# Fitting an antibody to a bacterial SnoaL-like protein

The surface this antibody Fv covers spans a helix, several strands and their neighbouring loops on a bacterial SnoaL-like domain-containing protein. It mixes aromatic and aliphatic side chains with glycines and charged groups.

Target sequence: MTGNQTLTAAVEAFISTTNASDIAAALALFTPDAVIDDPSVGERFVGHHGIQDYLDRFFIGYKTATRLLSVEMSGDNKARVRVDFTGDFGHEIGVLDVEINPAGLVVNIIADLE

Starting design: VH: QVQLQESGPGLVKPSETLSLTCTVSGFIIYNTPDHWVRQAPGKGLEWLGVIYWKQDLAYNTPFTSRLTISVDTSKNQFSLKLSSVTAADTAVYYCARNVWMNIQHWGQGTLVTVSS VL: EIVLTQSPDFQSVTPKEKVTITCRASQSAKVDLHWYQQKPDQSPKLLIKHKAPFKSGIPSRFSGSGSGTDFTLTINSLEAEDAATYYCQQVTSRAVTFGQGTKLEIK

This is the structural model for those sequences.
Amino acid sequence: MTGNQTLTAAVEAFISTTNASDIAAALALFTPDAVIDDPSVGERFVGHHGIQDYLDRFFIGYKTATRLLSVEMSGDNKARVRVDFTGDFGHEIGVLDVEINPAGLVVNIIADLE
Amino acid sequence: QVQLQESGPGLVKPSETLSLTCTVSGFIIYNTPDHWVRQAPGKGLEWLGVIYWKQDLAYNTPFTSRLTISVDTSKNQFSLKLSSVTAADTAVYYCARNVWMNIQHWGQGTLVTVSS
Amino acid sequence: EIVLTQSPDFQSVTPKEKVTITCRASQSAKVDLHWYQQKPDQSPKLLIKHKAPFKSGIPSRFSGSGSGTDFTLTINSLEAEDAATYYCQQVTSRAVTFGQGTKLEIK
């Protein structure tokens, strides 16, 4: 299994679990100390508690549906991911810089708008 | 930096069509929703509608029969047409750009007076 | 459609006072509520994203609170420059709703 296959699977699982509003399954994709840093909302969300807050506010609250557009690897464990977000806010193209650990768990996401 | 500027006639006769253009300049974020908002003198903000440049439109319900919002991506402009105007349509008209979940960029506004 | 109702419509305030402005939604949209500030002869500007200042240039004396249908903007230790009209705002199903506004004036 290549780093591309592992990272893409993690991204697809994140999209699948958030589209299903399955917060517990989404959190399980992250290490306990993982971070989502989102300049588009101006906050950092640290650990499972922080990430749960992020998902509740910006995915559950706005009924966000996410579609994968592309994955561009920048090494064995990092990628720039483009996504299509639709929800109660309307429509945005997101850019996620995702990093995984050797076990395939997400350790860091930098989320912004394109 | 993103900047928005409203332009169009400041005086419109009753029953005619109010027509405004918003020009967007600076770094352009594609697929970003753009809004029209107005404010009658001494009154609050009233949202008119939004356009998603490659997507659908949403209009505030009272305006659905009179309002048309359109975009010209080649000129980085979007436009407002409000038909059958009355004195109640006298207001400062703002164009505004949504980033993510909130409106973060506003034009300086242009006053349109509906008068005989 | 969501209706946002602010209270009060107008308040005459003294510098250094704590000021609270309320915003009530007609139903819970389960989304963040935002606050905009509009000074005389200026365009509105985003002040509060939900509970915190939009960016680091906005004074920390401004904060938001509340959830569901009841929200509050708080100004701790008002300054004269805070004289303005304040609007709450939500977006639901692509539609933007503003409250009717609360005007603060300095005594």

All structures and outcomes here are computed, and none has been measured. HC and LC mark the binder's heavy and light chains, and numbering runs sequentially along each chain. Every trial modifies the best design so far and is compared with it, and substitutions carry forward only if the variant does better.

## The hydrophobic patch and the helix

Trial 1. What happens with HC P33K/W100S and LC V31M/H50Q? HC W100 lies against target S40, F85, F89, E92 and L113, and LC V31 against target G61 and Y62. HC P33 grazes target F89, and LC H50 grazes target R57.

Result: Predicted affinity falls sharply, and no reliable pose emerges. Losing the broad tryptophan ring is a plausible cause, but the substitutions cannot be judged separately.

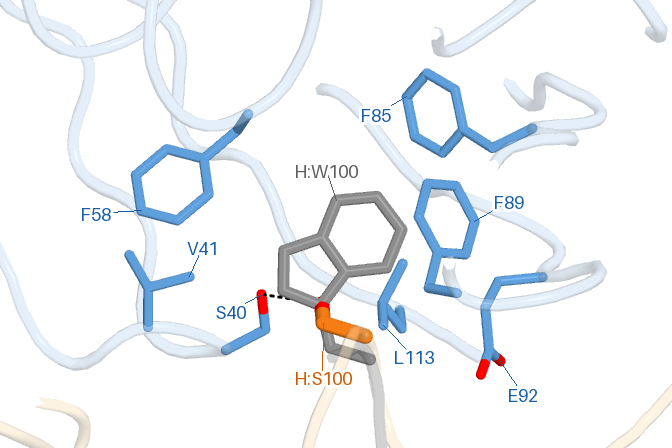
HC W100S is shown with target S40, F85, F89, E92 and L113, with the old side chain gray, the new one orange and target residues blue. Each close-up shows one of several predicted models, with close polar atoms joined by dashes; the text counts only contacts that most of the models share.

Trial 2. What does HC W100M do alone? Besides covering the patch around target F85, F89 and L113, the tryptophan hydrogen-bonds through its backbone to target E92.

Result: The variant underperforms in silico, and its placement is uncertain. Hydrophobicity alone seems insufficient, perhaps because a flexible methionine cannot match the flat, rigid surface of an indole ring.

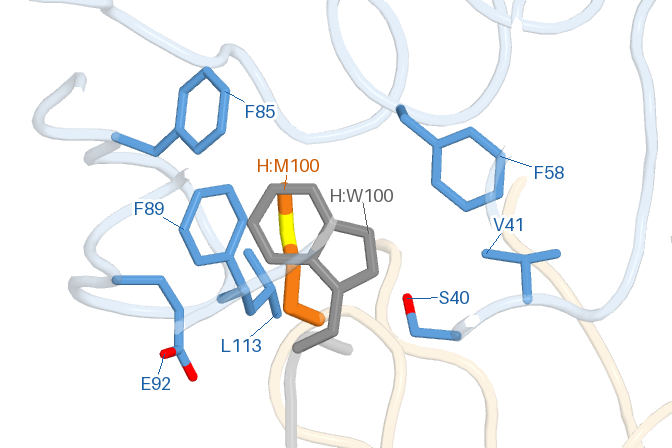
HC W100M is shown among target S40, F85, F89, E92 and L113.

Trial 3. How does LC D32S fare, replacing an aspartate that forms a salt bridge with target R57?

Result: Predicted affinity drops steeply, leaving no dependable model of the complex. Serine is polar but uncharged, so the likely cost is the lost pairing with arginine.

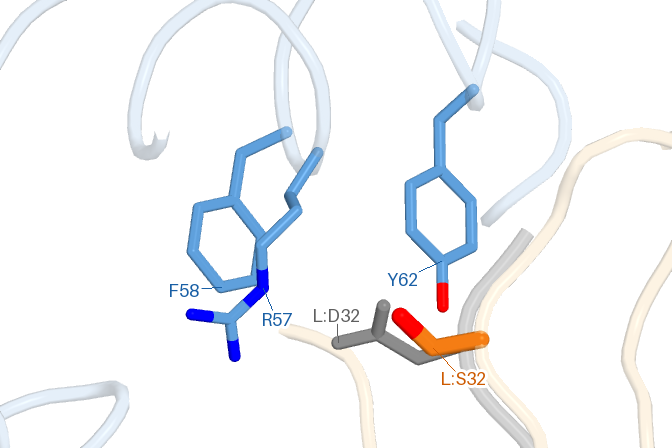
LC D32S is laid onto the earlier pose beside target R57, F58 and Y62.

## Around target D88 and H91

Trial 4. What follows from LC S93T, where the serine in CDR-L3 only brushes target D88?

Result: Predicted affinity falls, and the pose is unresolved. Threonine keeps the hydroxyl but adds a methyl branch near the backbone, which may fit this loop poorly.

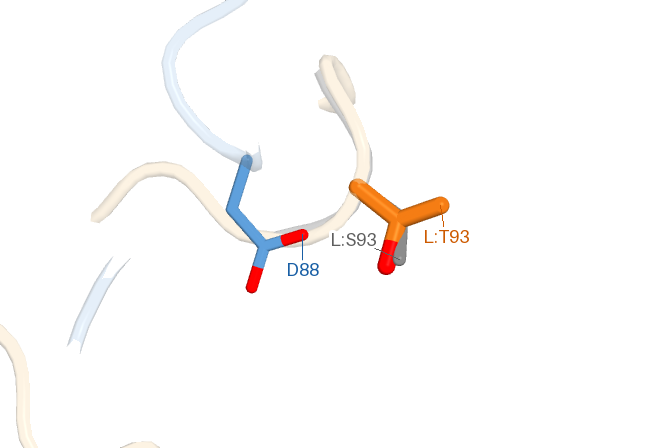
LC S93T appears next to target D88.

Trial 5. What about LC S93K, which puts a positive charge where serine skims the acidic target D88?

Result: It underperforms in silico. There is no trustworthy pose to show a salt bridge, and any attraction may be outweighed by the cost of accommodating a long side chain.

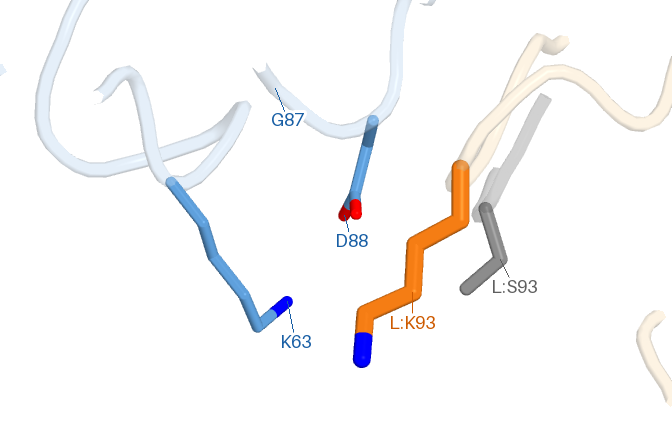
LC S93K is overlaid on the earlier pose near target K63, G87 and D88.

Trial 6. How does the design respond to HC N31L, at a CDR-H1 asparagine in light contact with target H91?

Result: The predicted affinity falls, and the binder cannot be placed with confidence. Leucine is similar in size but lacks the amide, so a polar group may suit this spot beside histidine.

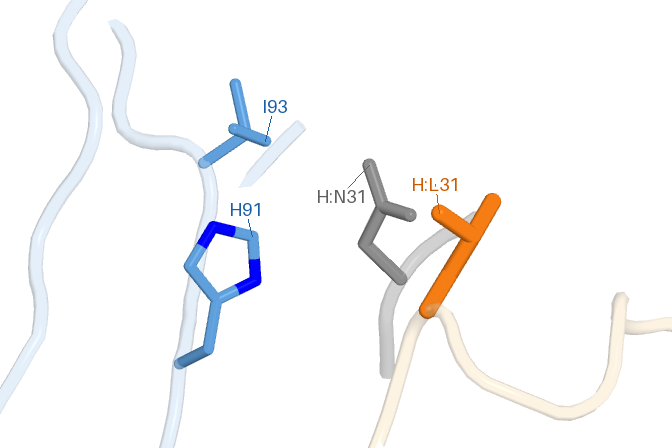
HC N31L is shown with target H91 and I93.

## Around target Y62 and F89

Trial 7. What comes of HC I29L/T32Q/M101F with LC V91Y? HC M101 nestles against target F58, Y62 and F89. HC T32 grazes target E92, LC V91 grazes target Y62 and D88, and HC I29 makes no lasting contact.

Result: The combination underperforms in silico and gives no clear pose. Enlarging several side chains together may crowd the interface, though none can be singled out.

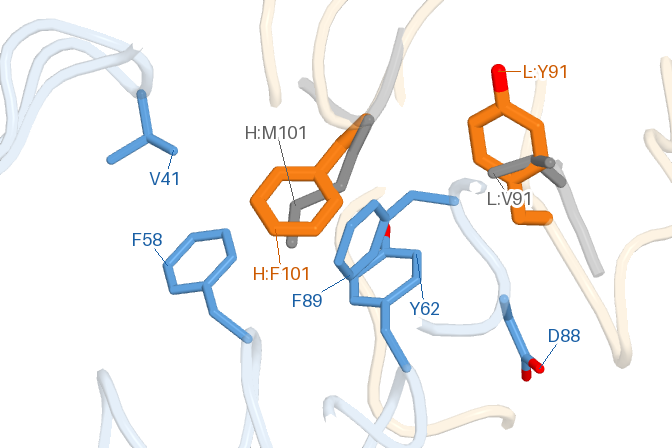
HC M101F and LC V91Y are shown near target F58, Y62, D88 and F89.

Trial 8. What is the effect of HC I29N/P33S with LC V31F/S93K? LC V31 rests on target G61 and Y62, HC P33 and LC S93 just reach target F89 and D88 respectively, and HC I29 has no stable partner.

Result: A large fall in predicted affinity follows, with no reliable structure. LC S93K was unfavorable alone, and phenylalanine may add a poor fit against the helix.

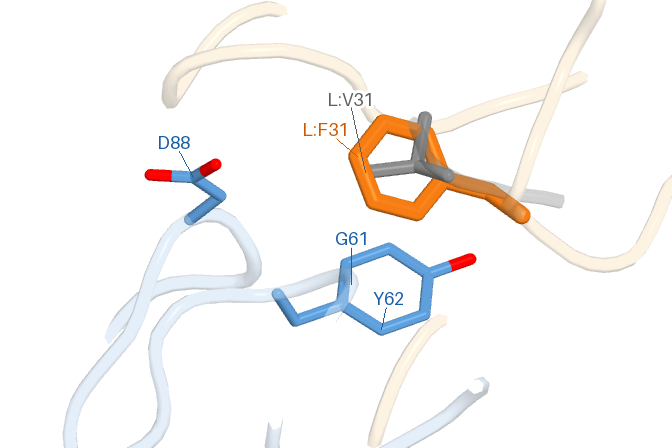
LC V31F appears beside target G61, Y62 and D88.

Trial 9. How does LC S93Y compare with the serine at the fringe of target D88?

Result: Tyrosine underperforms in silico, and its contacts cannot be established. Threonine, lysine and tyrosine differ chemically but are all larger than serine, which suggests limited room or a loop shape that favors a small residue.

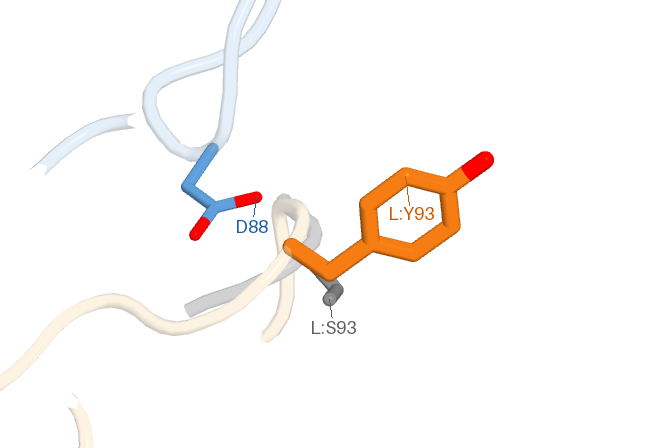
LC S93Y is superimposed on the earlier pose by target D88.

Trial 10. What do HC P33Y/Q55N/M101L and LC H50D do together? HC M101 contacts target F58, Y62 and F89. HC P33 brushes target F89, LC H50 brushes target R57, and HC Q55 has no consistent contact.

Result: Predicted affinity falls a long way, and no convincing pose is found. Branched leucine may fit the aromatic cluster poorly, but the bulky tyrosine or the added negative charge could equally be responsible.

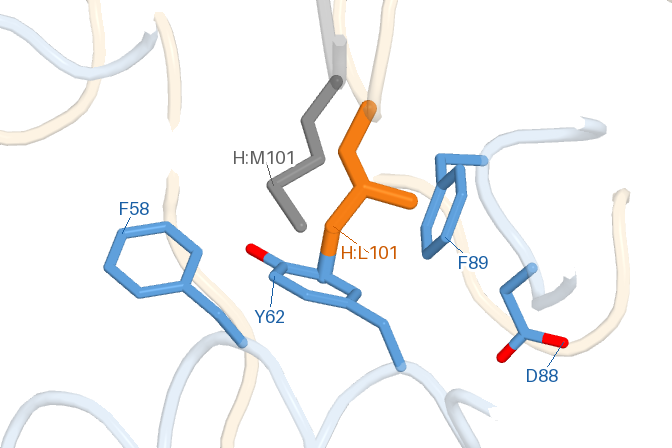
HC M101L is shown among target F58, Y62, D88 and F89.

Trial 11. What happens when LC V91K replaces a valine lightly touching target Y62 and D88?

Result: This variant underperforms in silico, with an uncertain pose. Although an aspartate is nearby, partly burying the lysine's charge may cost more than pairing could repay.

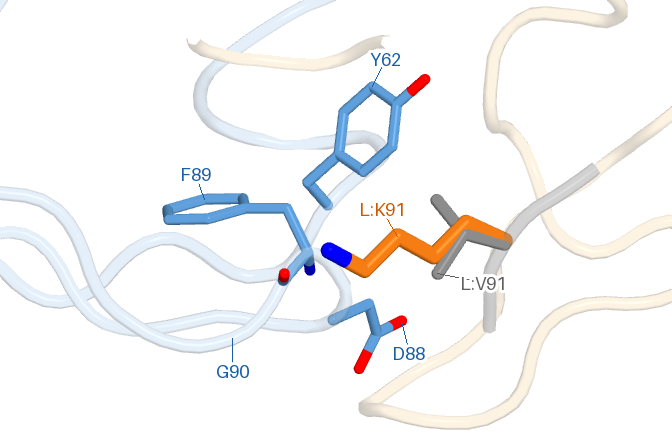
LC V91K is laid onto the earlier pose near target Y62, D88, F89 and G90.

Trial 12. Where do HC I29F/Q55L and LC V31M/K49Q lead? LC K49, a framework residue, hydrogen-bonds to the backbone of target S40 and leans on target V41. LC V31 meets target G61 and Y62, while neither HC residue holds a steady contact.

Result: The design underperforms by a wide margin in silico and cannot be reliably positioned. The LC substitutions are the likelier causes because they alter existing contacts, but neither is isolated.

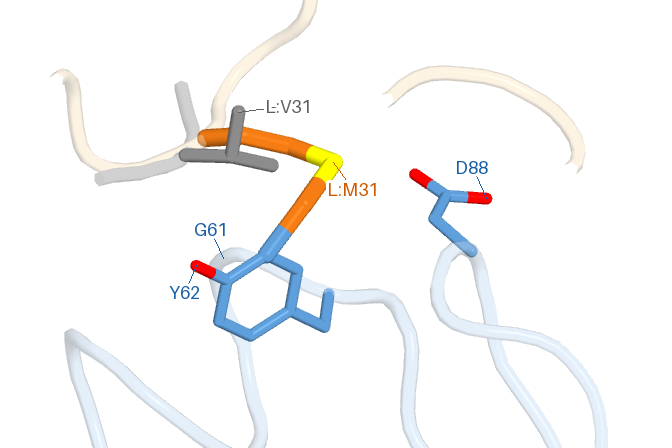
LC V31M is shown with target G61, Y62 and D88.

Trial 13. What does LC V31N do by itself, where valine sits against target G61 and Y62?

Result: Predicted affinity falls, so the starting design remains the best design so far. No dependable pose is available, but a compact nonpolar group probably suits this glycine and tyrosine surface better than an amide that must shed water.

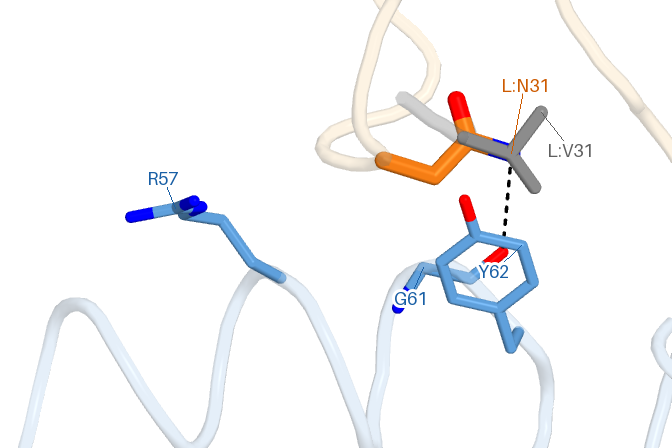
LC V31N appears near target R57, G61 and Y62.

## Near the strand glutamates, target E92 and E43

Trial 14. How does HC V99R fare, at a CDR-H3 valine that only just reaches target E92 and L113?

Result: Predicted affinity rises, and HC V99R is carried forward. The arginine forms a salt bridge with target E92, lies along target L113 and hydrogen-bonds to the backbone of target E114. Elsewhere, LC K49 gains a hydrogen bond to the backbone of target P39. Arginine probably suits the site because its long stem offers nonpolar contact while its charged tip reaches polar partners.

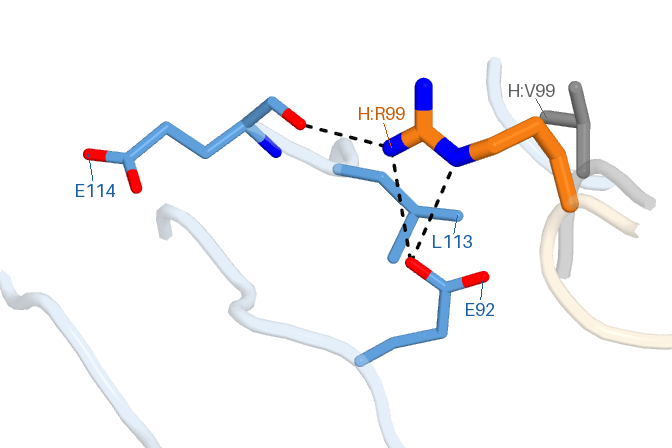
HC V99R is shown with target E92, L113 and E114.

Trial 15. What follows from LC H50E, where the histidine now makes glancing contact with target E43 and R57?

Result: Predicted affinity falls far below that of the best design so far, and the pose becomes unreliable. Repulsion from target E43 or loss of the histidine ring could explain it. Ring loss would also fit the earlier glutamine and aspartate variants, though those carried other substitutions.

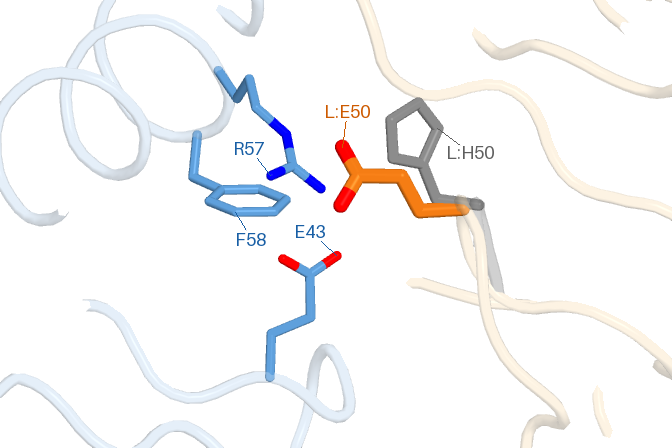
LC H50E is overlaid on the earlier pose beside target E43, R57 and F58.

## From the helix to the D88–G90 loop of the target

Trial 16. What is the effect of HC N31H with LC A29L/T92V/R94S? HC N31 now rests against target H91, and LC R94 lies on target D88, their backbones hydrogen-bonded. LC A29 skims target G61, and LC T92 skims target D88.

Result: The set underperforms in silico. HC H31 and LC S94 keep only faint contact with target H91 and D88 respectively, the backbone bond disappears, and LC L29 and V92 have no steady partners. This general loosening probably accounts for the loss.

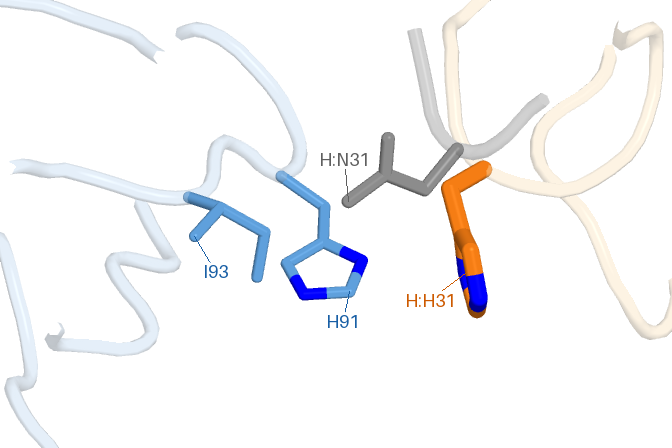
HC N31H appears beside target H91 and I93.

Trial 17. What comes of LC V31N/D32Q/K51S/R94I? LC D32 pairs with target R57, touches target F58 and hydrogen-bonds through its backbone to target Y62. LC V31 meets target G61 and Y62, LC R94 holds target D88, and LC K51 has no lasting contact.

Result: Predicted affinity falls heavily, with no credible pose. Removing the charge at LC 32 and placing asparagine at LC 31 were each unfavorable alone, so both may contribute.

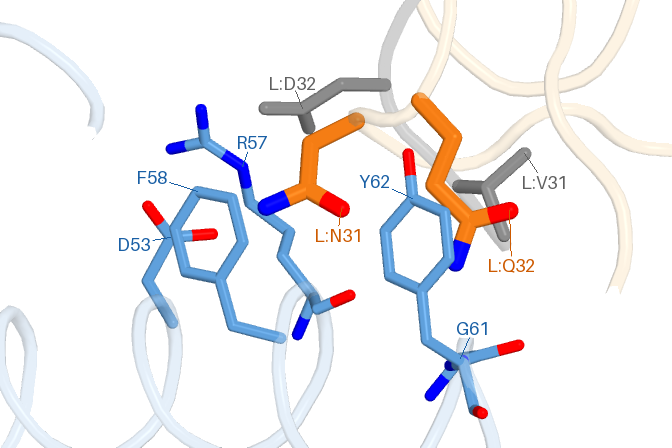
LC V31N/D32Q is laid onto the earlier pose near target R57, F58, G61 and Y62.

Trial 18. What happens with HC P33N/Y52F/M101F and LC K30Y? HC P33 grazes target F89, G90 and H91, HC Y52 rests on target G90, and HC M101 lies against target F58 and Y62. LC K30 brushes target R57 and G61.

Result: The variant strongly outperforms the best design so far in silico, and all its substitutions are kept. HC N33 sits against target G90 and hydrogen-bonds to the backbone of target H91. HC F101 contacts target F58, Y62 and F89, HC F52 stays on target G90, and LC Y30 only skims target D56, R57 and G61.

Elsewhere, HC N98 gains a hydrogen bond to the backbone of target F89. LC K49 loses its bond to target P39 and its contact with target V41, and LC R94 loses its backbone bond to target D88. The new hydrogen bonds and aromatic packing plausibly outweigh these losses, but no single substitution can take the credit. HC M101F also belonged to the unfavorable set in trial 7, which shows how little a combination reveals about one member.

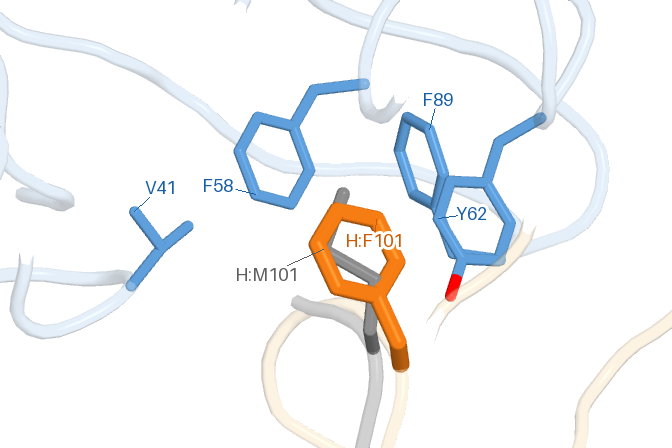
HC M101F is shown among target V41, F58, Y62 and F89.

## The whole interface

The best design overall carries HC P33N/Y52F/V99R/M101F and LC K30Y. Its predicted affinity is far above that of the starting design, and its interface is modelled with confidence.

Final design: VH: QVQLQESGPGLVKPSETLSLTCTVSGFIIYNTNDHWVRQAPGKGLEWLGVIFWKQDLAYNTPFTSRLTISVDTSKNQFSLKLSSVTAADTAVYYCARNRWFNIQHWGQGTLVTVSS VL: EIVLTQSPDFQSVTPKEKVTITCRASQSAYVDLHWYQQKPDQSPKLLIKHKAPFKSGIPSRFSGSGSGTDFTLTINSLEAEDAATYYCQQVTSRAVTFGQGTKLEIK

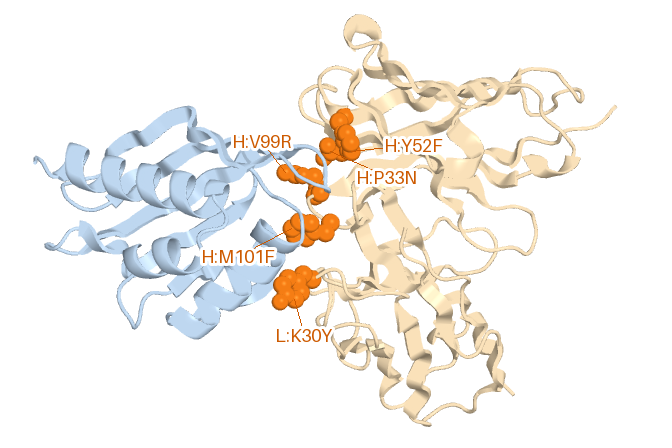
The final complex is shown with the target pale blue, the binder pale orange and the side chains that differ from the start as orange spheres.

The predictions favor a binder centred on CDR-H3. Tryptophan at HC 100 covers the patch around target F85, F89 and L113, and arginine at HC 99 pairs with target E92. Single substitutions support both choices. Phenylalanine at HC 101 fits against target F58, Y62 and F89, although its support comes only from a combination.

Along target F89 to H91, the best model uses asparagines at HC 31, 33 and 98 for hydrogen bonds and aromatic rings at HC 52 and 53 for packing. On the helix side, the predictions favor aspartate at LC 32 opposite target R57, a compact nonpolar valine at LC 31 and histidine at LC 50. Beside target D88, they favor keeping valine at LC 91 and a small serine at LC 93.

They argue against shrinking HC W100, neutralizing LC D32, making LC V31 polar or enlarging LC S93. They also caution against adding a charge merely because an opposite one is close: lysines near target D88 and a glutamate near target R57 all lower predicted affinity, whereas the favored arginine at HC 99 combines its salt bridge with packing and hydrogen bonding.